# Substitutions in a nanobody designed against tRNA (guanine-N(7)-)-methyltransferase

The target was tRNA (guanine-N(7)-)-methyltransferase, an enzyme that methylates guanine in transfer RNA. Its site comprised a helical surface and neighbouring loops, with hydrophobic side chains set among charged ones. All structures and binding outcomes were computed, not measured.

Target sequence: MGKDKLRKFAEVSTFKNVVQLDEGKDLKGKWGSQHFGNNNPIVLELACGKGEYTVNLAKLFPQKNFIGIDYKGNRIWRGAKTALEEGIDNVGFLRIQIETILEHFEENEVDEIWITFPDPQPQDSREKKRLTNPKFLERYQYIMKPDGLMHLKTDNDGFYAYTLDQIDVLGLTKEAQTDDLYHSELVDDVLSIKTYYEKKYLAHNKNINYVRWTFKK

Starting nanobody sequence: EVQLVESGGGLVQPGGSLRLSCAASGRTLEDYHWAWFRQAPGQEREFVAGILGLVDFPLYADSVRGRFTNSRDNSKNTLYLQMNSLRAEDTAVYYCAAVSAFGGRRRFRPESMEYWGQGTLVTVSS

This is the structural model for those sequences.
Amino acid sequence: MGKDKLRKFAEVSTFKNVVQLDEGKDLKGKWGSQHFGNNNPIVLELACGKGEYTVNLAKLFPQKNFIGIDYKGNRIWRGAKTALEEGIDNVGFLRIQIETILEHFEENEVDEIWITFPDPQPQDSREKKRLTNPKFLERYQYIMKPDGLMHLKTDNDGFYAYTLDQIDVLGLTKEAQTDDLYHSELVDDVLSIKTYYEKKYLAHNKNINYVRWTFKK
Amino acid sequence: EVQLVESGGGLVQPGGSLRLSCAASGRTLEDYHWAWFRQAPGQEREFVAGILGLVDFPLYADSVRGRFTNSRDNSKNTLYLQMNSLRAEDTAVYYCAAVSAFGGRRRFRPESMEYWGQGTLVTVSS
Repeated sequence: MGKDKLRKFAEVSTFKNVVQLDEGKDLKGKWGSQHFGNNNPIVLELACGKGEYTVNLAKLFPQKNFIGIDYKGNRIWRGAKTALEEGIDNVGFLRIQIETILEHFEENEVDEIWITFPDPQPQDSREKKRLTNPKFLERYQYIMKPDGLMHLKTDNDGFYAYTLDQIDVLGLTKEAQTDDLYHSELVDDVLSIKTYYEKKYLAHNKNINYVRWTFKK
Repeated sequence: EVQLVESGGGLVQPGGSLRLSCAASGRTLEDYHWAWFRQAPGQEREFVAGILGLVDFPLYADSVRGRFTNSRDNSKNTLYLQMNSLRAEDTAVYYCAAVSAFGGRRRFRPESMEYWGQGTLVTVSS
């Protein structure tokens, strides 16, 4: 681990807006009341990376609570520090492996989940690692409210197609989709927010895929 | 079609242990969320423990957490409830129940369960 990664990792442990590993288990069912101090809707961003998208969502919706989830403490350092420096109190971060999410959230605790530019895991042998495979979807359904809303933004056509197939096979309700987000009628204040990944690495002409769905049948 | 048969009930002293089994047939355990409910005389059925279908994740009511262990054995198509440190208030008929994964309104409510066993009586008495 490089010196910069080690420094960021160590500094993250001092941040009041970052909850790590087993610490988050005490917040199960209590994120609103004990972490945020309110009963506002709870929104997750899975695999949030640097967490800048999480912070930008929180700025746009001060009446919602946002939690960016990633395992890499040196990555979430950026968003967590930005939120502290700017006094943004409706955003926090949870450092866990997403596979353990049921240990940190209670049934019906979460209103929305965002998956933004996930690692696509394109090899068939790595399907169990895709964040929209059936085991992950079962975990999300358990922690989400019955009307909870799932969102996927990705530049990867294979992951997008895979996710659409899972929605169809499981009989879930797709509310909107596009394979060209920024030229679609779906674009609004929320969907126009670009991630760090989009700004830095998607040079030109790459269409962004988007789908939102619920667990209703 | 899912069929559920509970066994393992009986009389046990306070502080004792009992292991309940639920033999499932007709479908694989992974297609369903599974639960144990109990009903004492004059009471409504109440949730005791559950297991999510695909992720095999156990869930517990507050009144039994730390004392009961919920598990399953896919090779035997059987669910287990290990009950330790039993108390008089644990006396009830225990039911195994199932509901389709990705279906239903509220999970682990009696009205949401699609299939029920016939029950097995547990009596905790000195």

Residues were numbered sequentially along each chain, without an antibody numbering scheme. The starting nanobody met the target's helix spanning P134 to Y142 through its three binding loops, chiefly CDR2 and CDR3. Each variant was compared with the parent sequence, the best design up to that point.

## A101V and G104E

The variant with A101V and G104E in CDR3 ranked higher and became the parent sequence. Like the alanine, V101 only grazed target E138. G104 had made no stable contact, whereas E104 rested against target K217, where an acidic side chain plausibly complemented the lysine. Binder F102 gained a backbone hydrogen bond to K217, while binder F108 lost contact with target Y142. Neither substitution was tested alone.

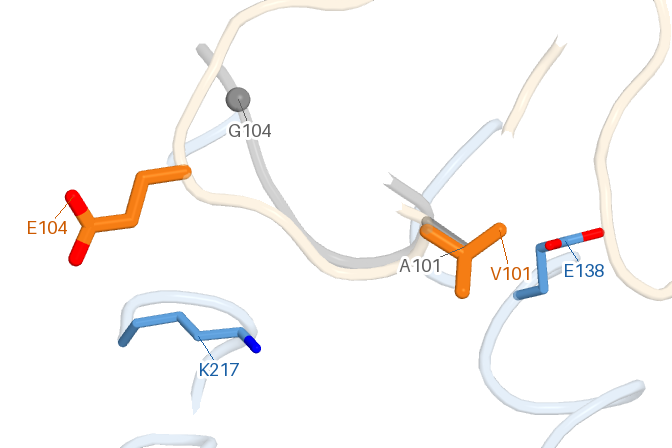
A101V and G104E near target E138 and K217, with old side chains in gray, new ones in orange and target residues in blue. Each close-up shows one of several predicted models, with close polar atoms joined by dashes; some don't hold up in repeat predictions, and the text doesn't count them.

## L52F

With L52F in CDR2, predicted affinity was much lower, and the substitution was discarded. L52 had packed against target Y142, but the variant could not be placed reliably. The space beside the tyrosine may have suited leucine's shape too closely to admit a rigid ring.

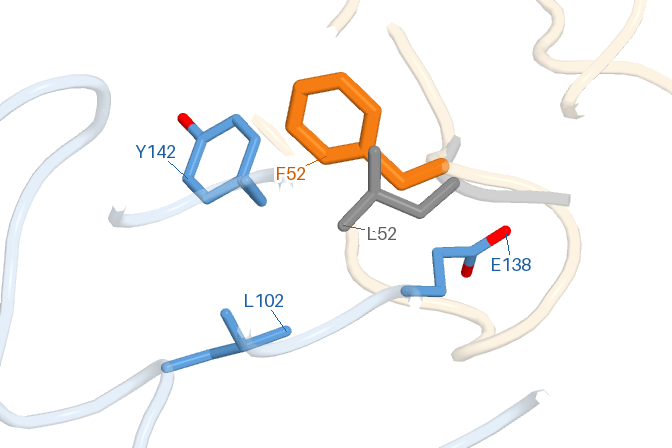
L52F laid onto the parent pose, with target L102, E138 and Y142.

## L52I, F102L and E104D

Combining L52I in CDR2 with F102L and E104D in CDR3 gave a variant that ranked far worse and was dropped. Its binding mode was uncertain. In the parent, L52 had contacted target Y142, F102 had lain against target L137, E138, L170 and F215, and E104 had met target K217. Each substitution kept the broad chemistry but altered branching or reach, and any could have been responsible.

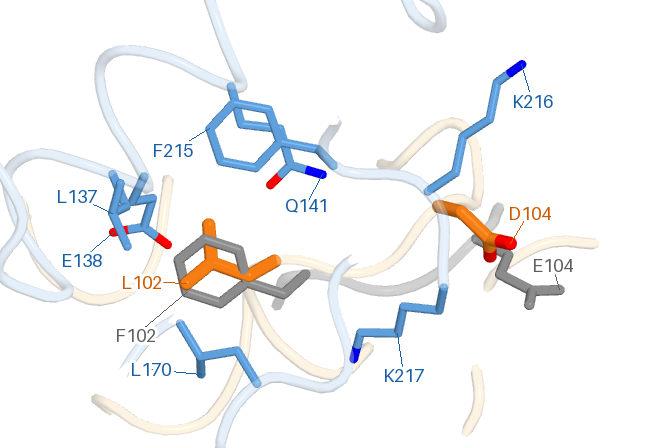
F102L and E104D with target L137, Q141, L170, F215 and K217 among the residues drawn.

## G53K

G53K in CDR2 was expected to reduce affinity sharply and was not retained. The glycine had only brushed target E138, whereas K53 formed a backbone hydrogen bond to it, though no salt bridge. Binder R107 gained a hydrogen bond to the backbone of target M144 and binder F108 regained target Y142, but binder F102 lost its bond to target K217. These contacts did not explain so large a decline.

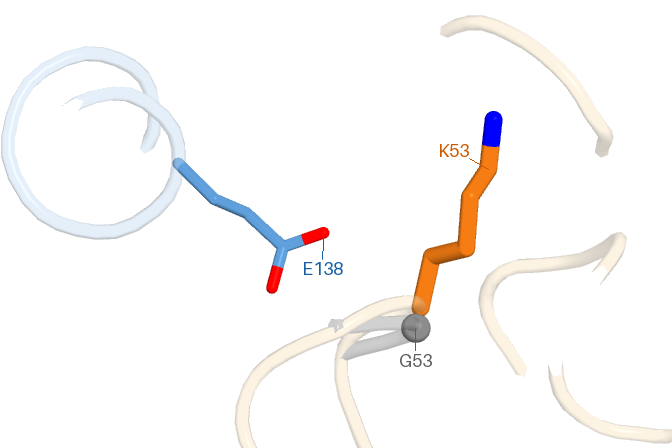
G53K beside target E138.

## W34Y, F57Y and R107P

The variant carrying W34Y in CDR1, F57Y in CDR2 and R107P in CDR3 was expected to be a stronger binder and became the parent sequence. Position 34 had no lasting target contact before or after, and Y57 preserved the phenylalanine's packing against target L102 and E103. P107 still touched target Y142 but gave up the arginine's hydrogen bond to that residue's backbone and its salt bridge with target E107.

Meanwhile, binder G103 gained a backbone hydrogen bond to target Q141, and binder R106 bonded to the backbones of target Q141 and Y142. Proline may have held CDR3 in a favourable shape, although the benefit could not be assigned to one substitution.

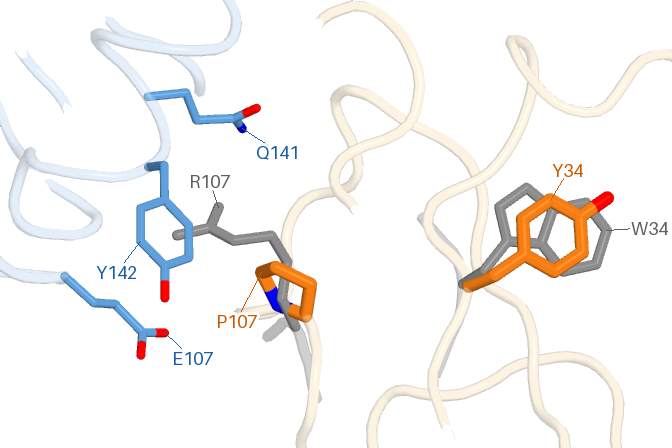
R107P and W34Y, with target E107, Q141 and Y142.

## L52F and F108N

L52F in CDR2 together with F108N in CDR3 ranked far lower, leaving the parent unchanged. Both original residues had packed against target Y142, and no dependable complex emerged after their replacement. A small polar asparagine would cover a tyrosine ring poorly, but L52F alone had already caused a large decline, so the effect of F108N remained unknown.

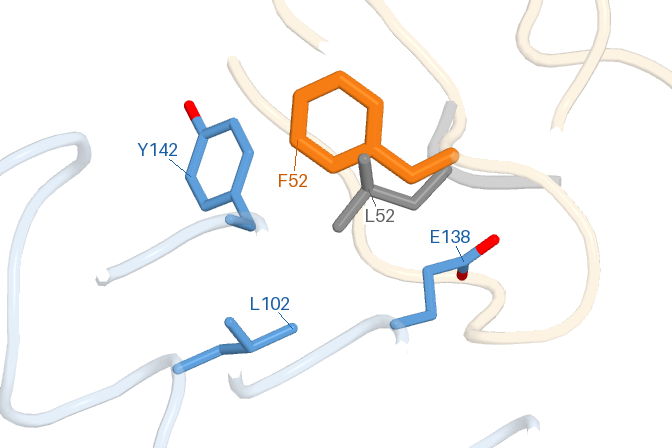
L52F superimposed on the parent pose near target L102, E138 and Y142.

## E30S

E30S in CDR1 was expected to enhance affinity and was carried forward. Neither glutamate nor serine made a persistent target contact, and the only change noted was that binder Y57 no longer touched target E103. The contacts offered no explanation, although an indirect effect on charge or loop shape was possible.

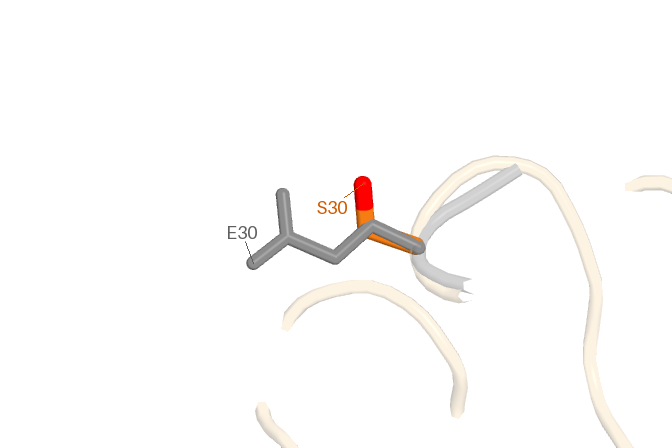
E30S, with no target residue close enough to be drawn.

## L54W and V55R

Predicted affinity was far lower with L54W and V55R in CDR2, and the pair was rejected. L54 had packed against target P134 and E138, and V55 against target K135 and R139, while both backbones hydrogen-bonded to E138. The variant had no well-defined position on the target. Tryptophan may have crowded the helix, or arginine may have been repelled by K135 and R139.

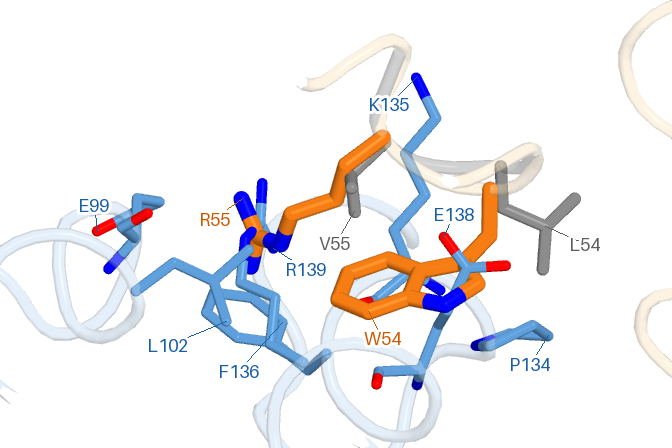
L54W and V55R laid onto the parent pose, with nearby target residues including P134, K135, E138 and R139.

## L52G

The CDR2 substitution L52G ranked much worse and was set aside. Glycine removed the side chain that had met target Y142, and the predicted placement became unreliable. Since both enlarging and removing this side chain were unfavourable, the position appeared to need a close hydrophobic fit.

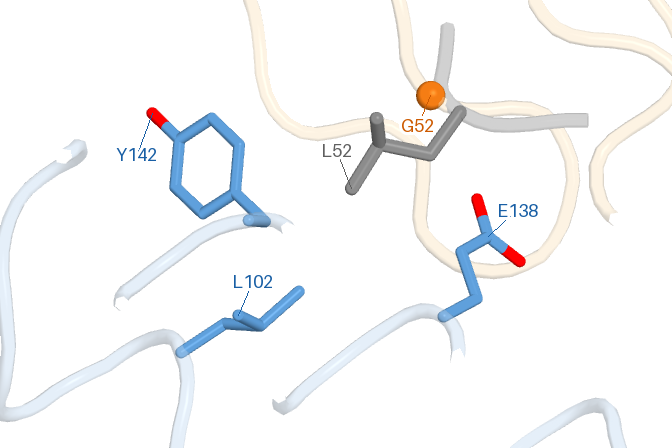
L52G with target L102, E138 and Y142.

## H33F, L52F and L59I

The variant with H33F in CDR1 and L52F and L59I in CDR2 was expected to be a much weaker binder and was not kept. H33 had rested on target E138, and both leucines on target Y142. The new contacts could not be established. Because L52F could account for the decline by itself, little was learned about the other positions.

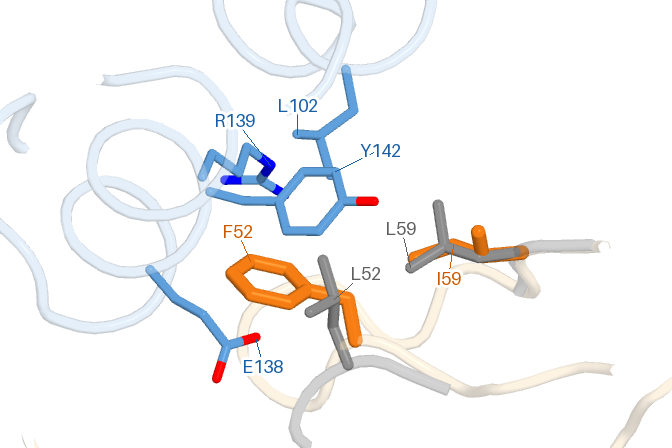
L52F and L59I overlaid on the parent pose, with target L102, E138, R139 and Y142.

## L54F and G103I

L54F in CDR2 with G103I in CDR3 ranked far lower, so the parent sequence stood. L54 had fitted against target P134 and E138, and the G103 backbone had hydrogen-bonded to target Q141. No trustworthy arrangement was found for the variant. Added bulk at either position could have kept the binder's backbone from approaching the helix.

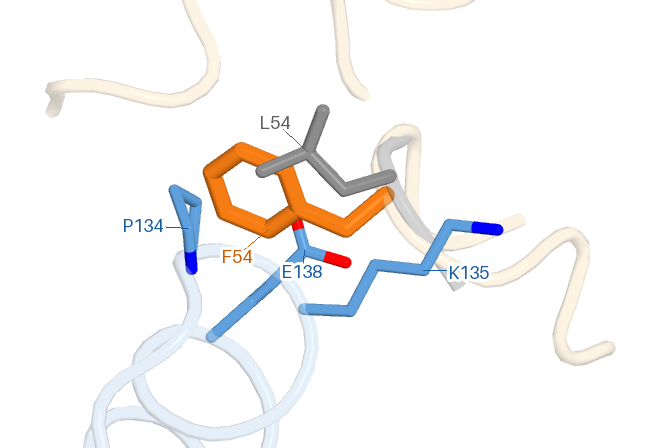
L54F laid onto the parent pose beside target P134, K135 and E138.

## R106P

R106P in CDR3 was expected to reduce affinity greatly and was discarded. R106 had formed a salt bridge with target E107 and hydrogen bonds to the backbones of target Y142 and M144. Proline could supply neither the charge nor the hydrogen-bond donors. The nanobody adopted a different pose, with P106 against target Q20, suggesting that the arginine had helped anchor it at the original site.

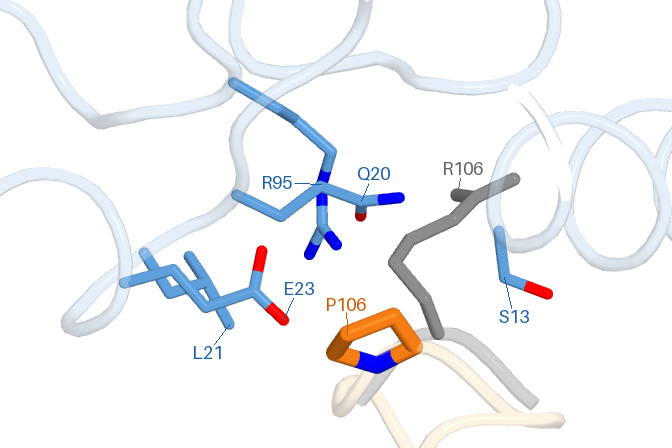
R106P with the parent binder laid onto the new pose, near target S13, Q20, L21, E23 and R95.

## Y57R

For Y57R in CDR2, predicted affinity was much lower, and the parent was retained. Y57 had packed against target L102, whereas the arginine variant lacked a credible docking position. Phenylalanine and tyrosine had both made this contact, suggesting that the leucine was better served by an aromatic face than by a flexible, charged chain.

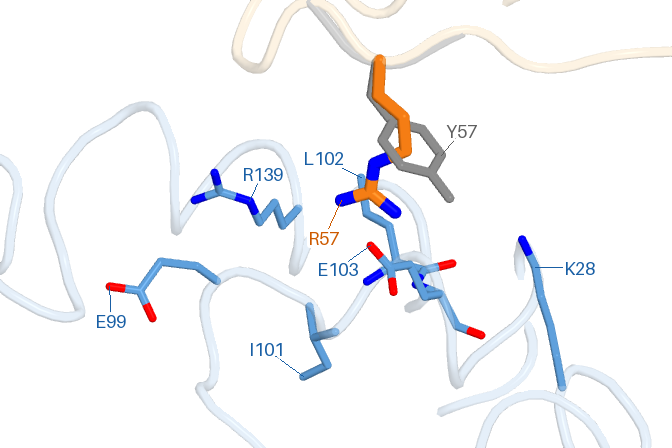
Y57R superimposed on the parent pose, with surrounding target residues including E99, L102, E103 and R139.

## L54F and P107L

Pairing L54F in CDR2 with P107L in CDR3 gave a variant that ranked far worse and was not adopted. Its interface could not be modelled with confidence. L54 had contacted target P134 and E138, while P107 had only skimmed target E107 and Y142. Crowding by the ring or loss of proline's rigidity were both plausible, and position 54 was never changed alone.

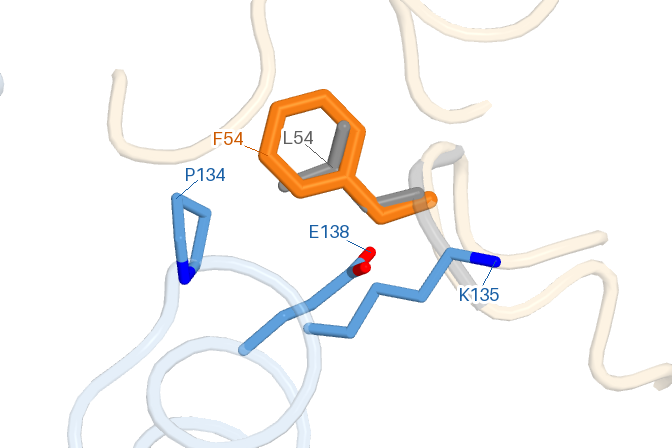
L54F near target P134, K135 and E138.

## G53E, Y57S and F102Y

The variant with G53E and Y57S in CDR2 and F102Y in CDR3 was expected to be a far weaker binder and was dropped. Its placement was unresolved. G53E put an acid where glycine had bordered target E138, and Y57S removed the ring that met target L102. F102Y added a hydroxyl to a ring that had lain among target P134, L137, E138, L170 and F215. The three effects could not be separated.

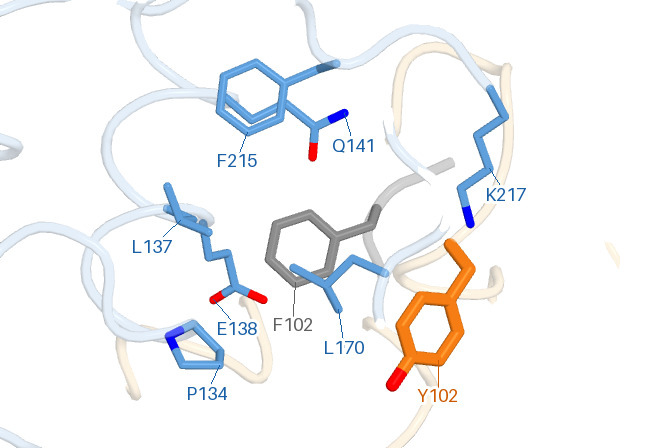
F102Y laid onto the parent pose, with target residues including P134, L137, L170 and F215.

## The resulting design and the target's preferences

The best design carried E30S, W34Y, F57Y, A101V, G104E and R107P. It ranked far higher than the starting nanobody, and its interface was predicted with confidence.

Final nanobody sequence: EVQLVESGGGLVQPGGSLRLSCAASGRTLSDYHYAWFRQAPGQEREFVAGILGLVDYPLYADSVRGRFTNSRDNSKNTLYLQMNSLRAEDTAVYYCAAVSVFGERRPFRPESMEYWGQGTLVTVSS

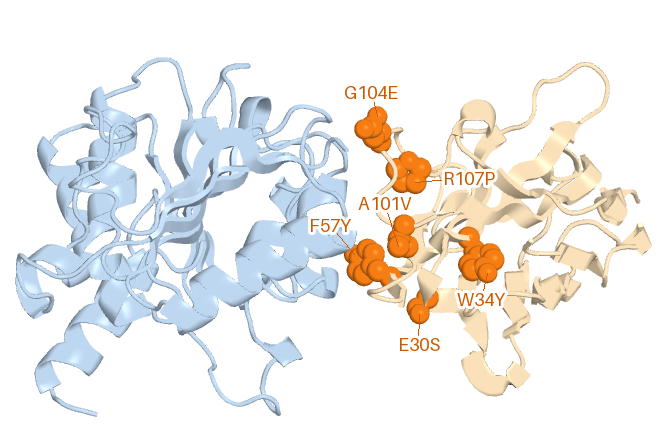
The whole final complex, with the target in pale blue, the binder in pale orange and side chains that differ from the start as orange spheres.

In CDR2, the predictions favoured leucine at position 52 against target Y142, glycine at 53 beside target E138, and an aromatic ring at 57 against target L102. In CDR3 they favoured arginine at 106 to engage target E107 and the backbones of target Y142 and M144. Single substitutions supported each of these preferences, as they did serine over glutamate at position 30, outside the interface.

Other features of the modelled interface were not tested individually. Binder L54 and V55 offered aliphatic side chains to the helix and backbone hydrogen bonds to target E138, on which binder H33 also rested. Binder L59 and F108 added hydrophobic cover on target Y142, and binder F102 occupied the patch around target L137, L170 and F215. Binder G103 and E104 hydrogen-bonded to target Q141 and K217, respectively, and binder R109 formed a salt bridge with target E107.

The predictions argued against phenylalanine or glycine at binder position 52, lysine at 53, arginine at 57 and proline at 106, and less conclusively against aromatic bulk at 54. Overall, they favoured closely fitting hydrophobic side chains along the helix, with complementary charges toward target E107 and K217 at its margins.